Nanobody substitutions against a Methanobrevibacter adhesin

The target was an adhesin from Methanobrevibacter sp., possibly a single domain of the full protein.

Target sequence: MLYIDNDNNITLTRSDNATLELTVKDDGMTYDFSNDLVQFTVKRNTVTETVIFQKTFTAGVILIEPSDTSTLNYTDLVYDVQLIKQGGGVYTVIPPRKFTIAEEVNFNVTG

Starting nanobody (VHH) sequence: QVQLVESGGGLVQAGGSLRLSCAASGSTSRAIEMGWYRQAPGKQREVVATSGDSGYTKYADSVKGRFTISRDNDKNTVDLQMNNLKPEDTADYYCRAIFYPTPNTVHQYWGQGTQVTVSS

The site consisted mostly of strands and drew on three stretches of the target: Ile4 to Asn8, Leu20 to Gly28, and Gly87 to Arg97, along with Gln82. In the starting model, the binder's CDR3 paired backbone to backbone with target Thr23, Lys25 and Asp27, while CDR1, CDR2 and part of the framework lay against the third stretch. Numbering was sequential along each chain and followed no antibody scheme.

All structures were computed, and all binding effects were predicted from those modelled interfaces rather than measured. Each variant was built on and compared with the reference, meaning the best design up to that point.

1. As a result of Y100D and V106A, both in CDR3, predicted affinity decreased. In the starting design, binder Tyr100 rested against target Asp7, Asn8 and Ile94, and binder Val106 touched target Val93 while pairing with the target backbone. The variant could not be placed reliably on the adhesin. Both substitutions removed nonpolar surface, a plausible cause, but their effects could not be separated.

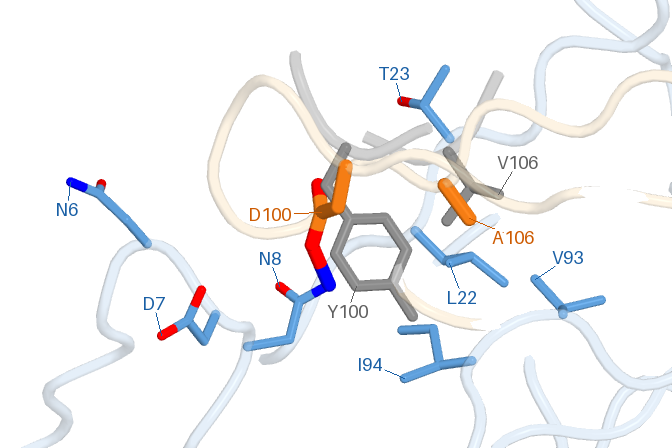
Y100D and V106A near target Asp7, Asn8, Val93 and Ile94, with old side chains in gray, new ones in orange and target residues in blue. Here and below, any dashes link polar atoms that lie close in one sampled model; the text follows the consensus of the predictions, so the two can differ.

2. If N104R and V106F were made in CDR3, binding was predicted to be poorer. Binder Asn104 and Val106 had both formed backbone hydrogen bonds with target Thr23. No dependable binding geometry emerged afterward. The larger side chains may have crowded this closely paired segment, though neither could be blamed individually, and the starting design remained the reference.

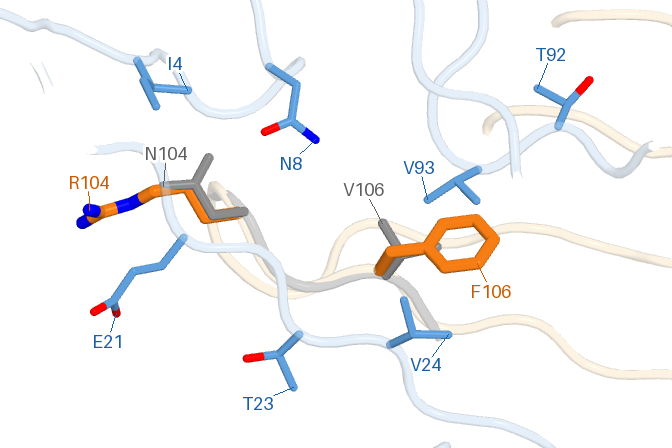
N104R and V106F with target Ile4, Asn8, Glu21, Thr23 and Val93.

3. In simulations of the complex, the CDR1 variant E33L was predicted to bind more favorably than the reference. Leucine lay against target Thr92 just as glutamate had, which suggested that an uncharged, nonpolar side chain suited this spot better. The gain came even though binder Tyr100 lost contact with target Asp7 and binder Asn104 lost its backbone hydrogen bond to target Asn8. E33L was carried forward.

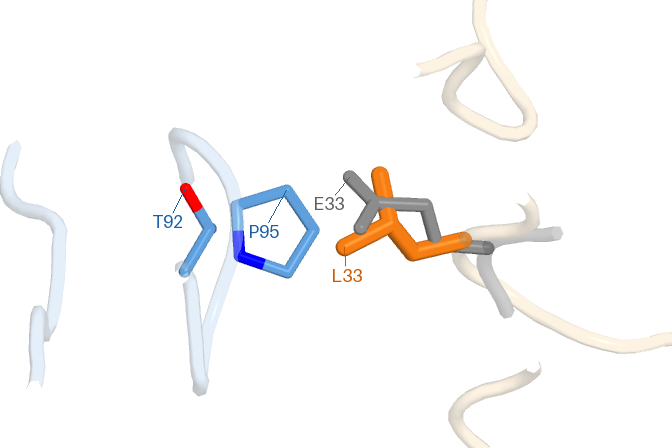
E33L beside target Thr92 and Pro95.

4. As a result of I98L and Y100F in CDR3, predicted affinity increased greatly. Binder Ile98 had only grazed target Thr92 and Val93, whereas Leu98 settled against Val93. Binder Phe100 kept the tyrosine's contacts with target Asn8 and Ile94 and added Asp7 and Arg97, and the bond from binder Asn104 to target Asn8 returned. Moving a branch point and removing a hydroxyl may have allowed a closer fit, but neither change was tested alone. Both entered the reference.

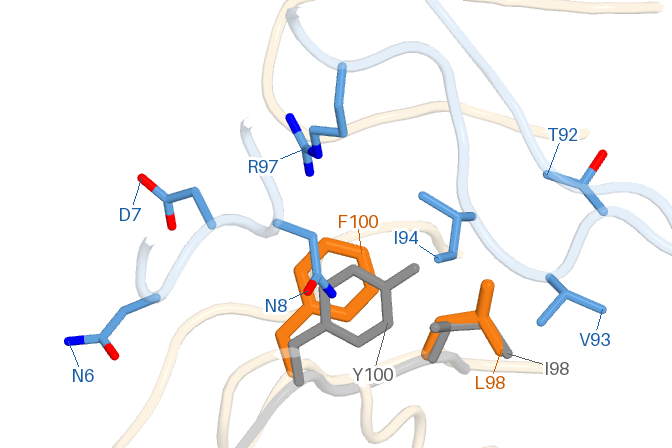
I98L and Y100F among target Asp7, Asn8, Thr92, Val93, Ile94 and Arg97.

5. If Q108L was made in CDR3, binding was expected to be comparable. Leucine kept the backbone hydrogen bonds with target Lys25 and Asp27, but exchanged the glutamine's hydrogen bond and packing with target Asp26 for contact with Val24. A few contacts elsewhere also came and went. New nonpolar contact apparently offset the lost polar one, and the substitution was not kept.

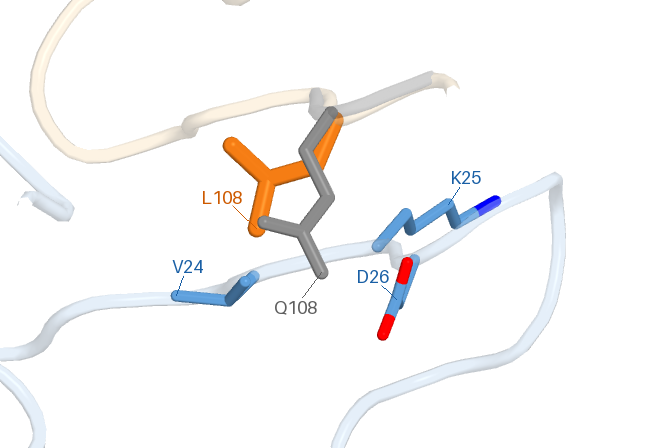
Q108L alongside target Val24, Lys25 and Asp26.

6. In simulations, the V106D variant was predicted to bind far less favorably than the reference. Binder Val106 had sat against target Val93 and Ile94 while its backbone paired with Thr23 and Lys25. The variant gave no trustworthy pose from which to read new contacts. The likely difficulty was burying a carboxylate against nonpolar side chains, where little could replace the water it shed.

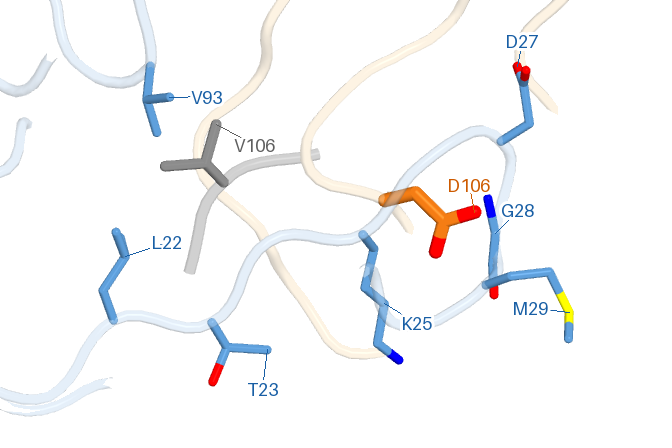
V106D laid onto the earlier design's pose, near target Leu22, Thr23, Lys25 and Val93.

7. As a result of L33K, predicted affinity fell sharply. Binder Leu33 had covered target Thr92 and Pro95, and lysine replaced that packing with a hydrogen bond to Thr92. Binder Tyr56 also lost contact with target Pro96, as did binder Leu98 with target Val93. The new bond seemed a poor exchange for this nonpolar packing.

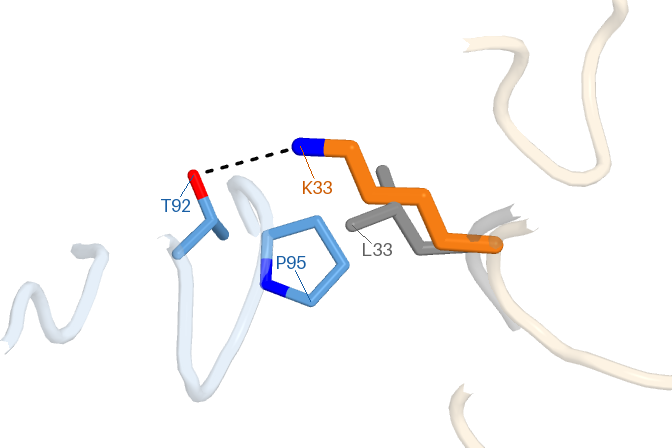
L33K next to target Thr92 and Pro95.

8. If T105V was made in CDR3, binding was predicted to be about the same. Binder Thr105 had leaned on target Thr23, which the similarly shaped valine only brushed. Neither the hydroxyl nor that contact appeared to matter much, and the reference kept threonine.

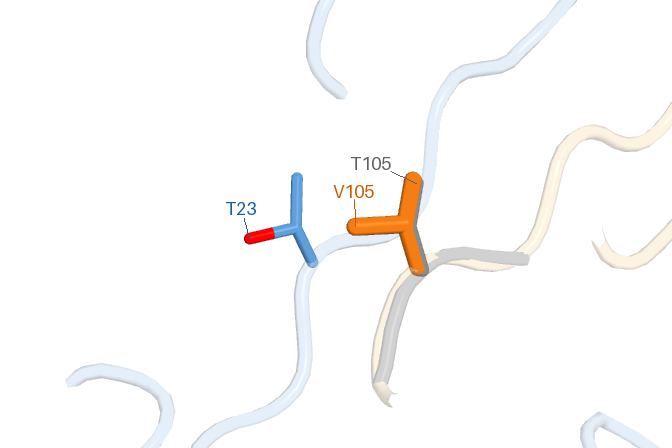
T105V beside target Thr23.

9. In the modelled complex, the L33E variant was predicted to bind less favorably than the reference. The restored glutamate scarcely reached target Thr92 and Pro95, both of which leucine had contacted, and binder Leu98 again came away from target Val93. This reversal agreed with variant 3 and indicated that leucine was still useful after the CDR3 changes.

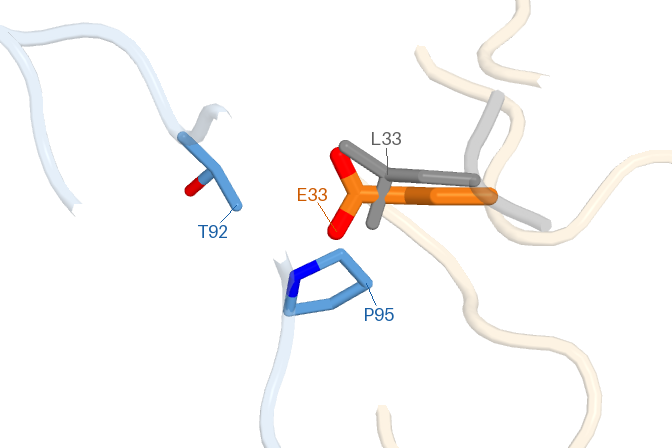
L33E with target Thr92 and Pro95.

10. As a result of F100V, computed affinity decreased greatly. The ring of binder Phe100 had spanned target Asp7, Asn8, Ile94 and Arg97, but valine made only glancing contact with Asn8. Backbone hydrogen bonds from binder Asn104 to target Asn8 and from binder Trp110 to target Asp27 also disappeared. Nonpolar character alone seemed insufficient, probably because bridging two stretches of the target took the reach of a ring.

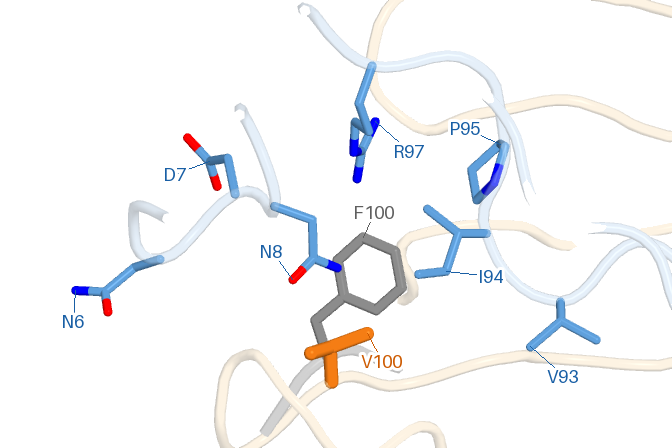
F100V among target Asp7, Asn8, Ile94 and Arg97.

11. If L98F was made, binding was expected to be much poorer. Binder Leu98 had fitted against target Val93, and with phenylalanine the nanobody's placement became uncertain. A rigid ring may have been too large for the space, although no reliable contacts were available to confirm this.

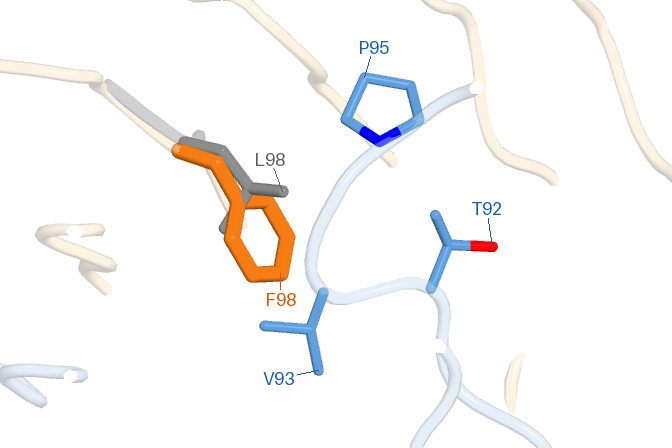
L98F near target Thr92, Val93 and Pro95.

12. In simulations, the N104L variant was predicted to bind more favorably than the reference. Leucine preserved the asparagine's backbone hydrogen bonds to target Asn8 and Thr23 and its contact with Glu21, and additionally reached target Ile4 and Leu20. Covering these nonpolar side chains probably explained the gain, which came despite binder Thr105 losing contact with target Thr23. N104L was carried forward.

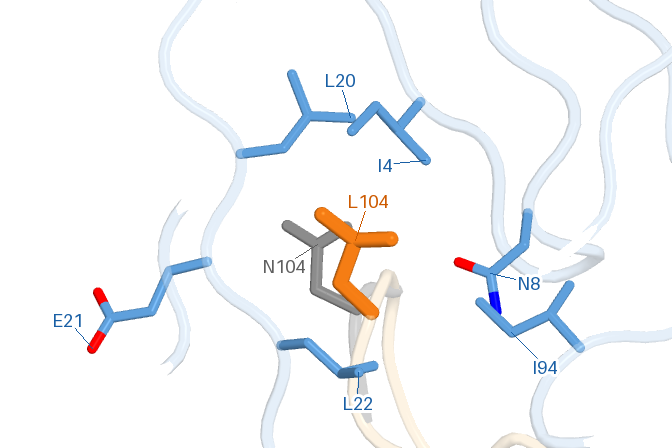
N104L with target Ile4, Asn8, Leu20 and Glu21.

13. As a result of L33K, now made on the reference containing Leu104, predicted affinity dropped steeply. Lysine again formed a hydrogen bond to target Thr92 in place of packing against Thr92 and Pro95, and binder Tyr56 again parted from target Pro96. Binder Leu98 kept its contact this time, suggesting that the penalty did not depend on losing it.

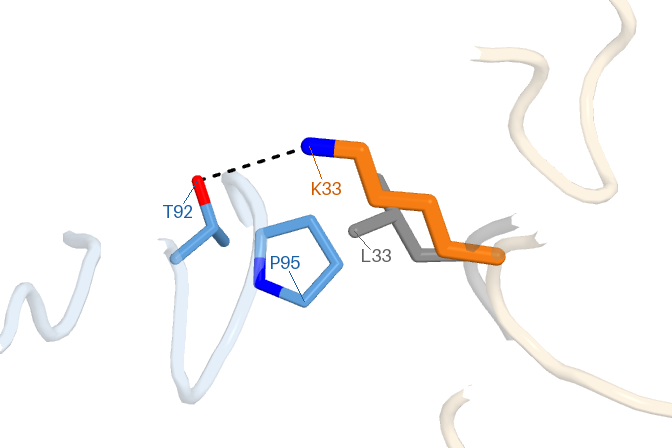
L33K beside target Thr92 and Pro95.

14. If Q108D was made, binding was predicted to be poorer. The backbone pairing with target Lys25 and Asp27 survived, but the glutamine's hydrogen bond to target Asp26 gave way to two negative charges in close proximity. Since leucine had lost the same bond at no evident cost in variant 5, repulsion was the likelier explanation.

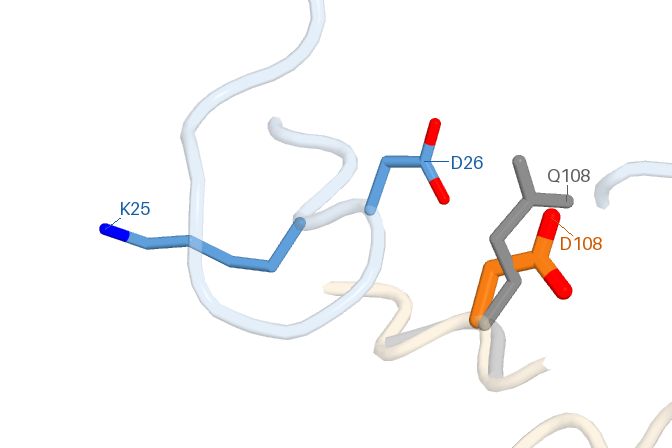
Q108D near target Lys25 and Asp26.

15. In simulations, the R96Y variant, altered at the base of CDR3, was predicted to bind far less favorably than the reference. Tyrosine formed a hydrogen bond to the backbone of target Thr92, as arginine had, and binder Leu98 and Thr105 even gained contacts with target Pro95 and Thr23, respectively. The contacts did not explain the result, though the arginine's charge or flexibility may have mattered.

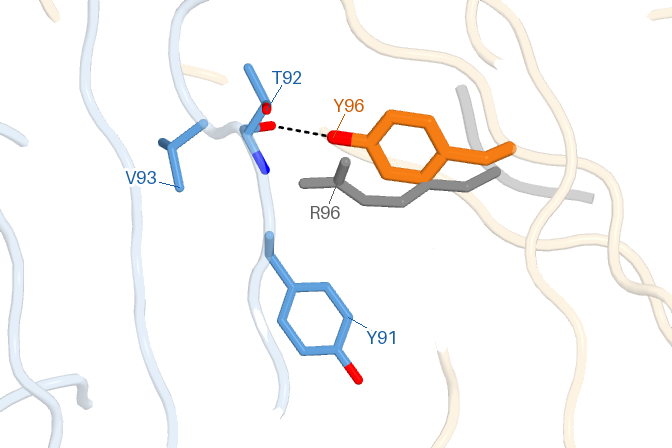
R96Y alongside target Tyr91, Thr92 and Val93.

16. With S54Y in CDR2, predicted affinity held. Serine and tyrosine alike made only marginal contact with target Arg97. The position appeared to lie at the rim of the interface, where a ring could be accommodated without contributing, and serine was retained.

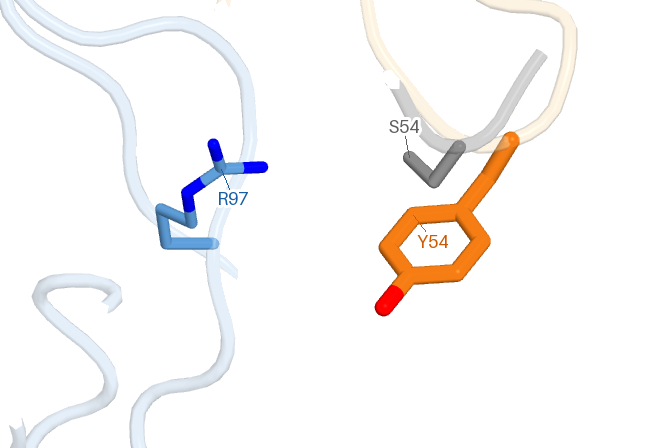
S54Y near target Arg97.

17. If Y56W in CDR2 and L98F in CDR3 were made together, binding was expected to be far poorer. Binder Trp56 added target Pro95 to the tyrosine's contact with Pro96, and binder Phe98 touched target Thr92 as well as Val93. However, binder Arg96 and Gln108 lost their hydrogen bonds to target Thr92 and Asp26, respectively, and binder Val106 left target Val93. A ring at position 98 may have displaced its neighbors, consistent with variant 11, while the effect of Y56W alone remained unknown.

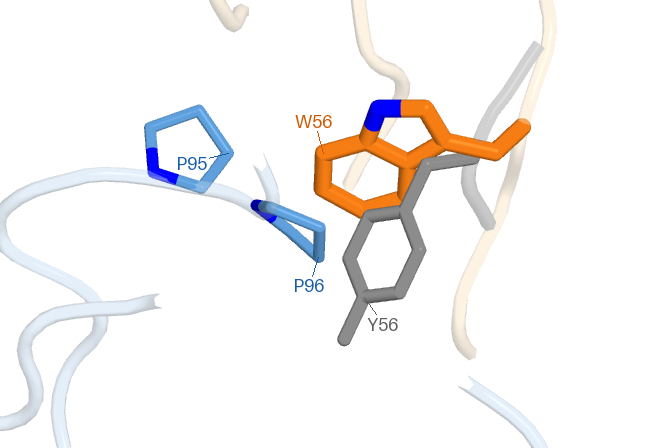
Y56W beside target Pro95 and Pro96.

18. In the modelled complex, the variant with D53Y in CDR2 and L98N in CDR3 was predicted to bind much less favorably than the reference. Binder Asp53 had formed a salt bridge with target Arg97, which tyrosine hardly touched. Binder Asn98 replaced the leucine's packing against target Val93 with hydrogen bonds to the backbone of Thr92 and Val93. The lost charge pair, the burial of a polar amide, or both could have been responsible.

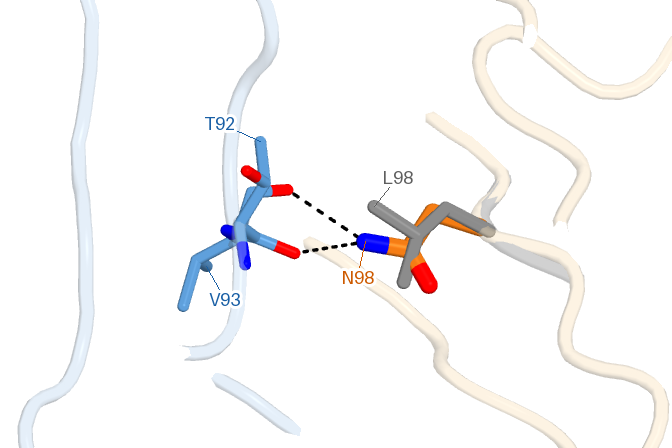
L98N with target Thr92 and Val93.

The best design overall was variant 12, which carried E33L, I98L, Y100F and N104L. It was predicted to bind far better than the starting nanobody, and its interface was modelled with confidence.

Final sequence: QVQLVESGGGLVQAGGSLRLSCAASGSTSRAILMGWYRQAPGKQREVVATSGDSGYTKYADSVKGRFTISRDNDKNTVDLQMNNLKPEDTADYYCRALFFPTPLTVHQYWGQGTQVTVSS

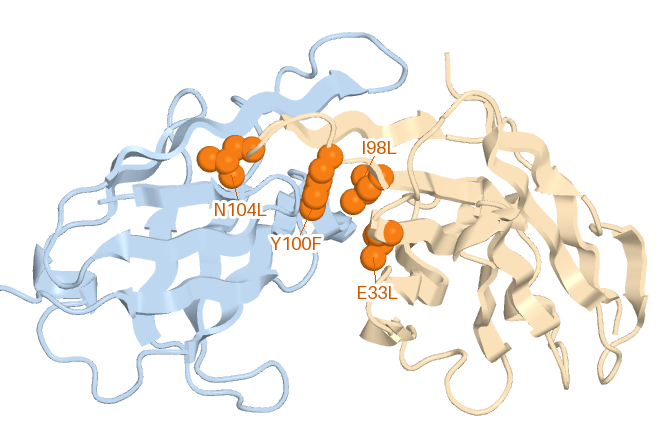
The whole final complex, with the target in pale blue, the binder in pale orange and the side chains that differ from the start as orange spheres.

Taken together, the predictions favored a binder whose CDR3 backbone paired with target Thr23, Lys25 and Asp27, supported by nonpolar side chains of suitable size. These were Leu33 against target Thr92 and Pro95, Leu98 against target Val93, Phe100 between target Asn8 and Ile94, Leu104 reaching target Ile4 and Leu20, and Val106 against target Val93 and Ile94. They also favored keeping binder Arg96 and, less certainly, the salt bridge from binder Asp53 to target Arg97, which was never tested alone. Binder positions 54 and 105 each tolerated the one substitution tried, and position 108 accepted glutamine or leucine.

On the binder, the predictions argued against charged residues at 33, aspartate at 106, and a negative charge at 108 beside target Asp26. Size mattered as well as polarity, since enlarging Leu98 to phenylalanine and shrinking Phe100 to valine were both strongly disfavored. Added hydrogen bonds or contacts did not rescue predicted binding when the central nonpolar packing was disturbed.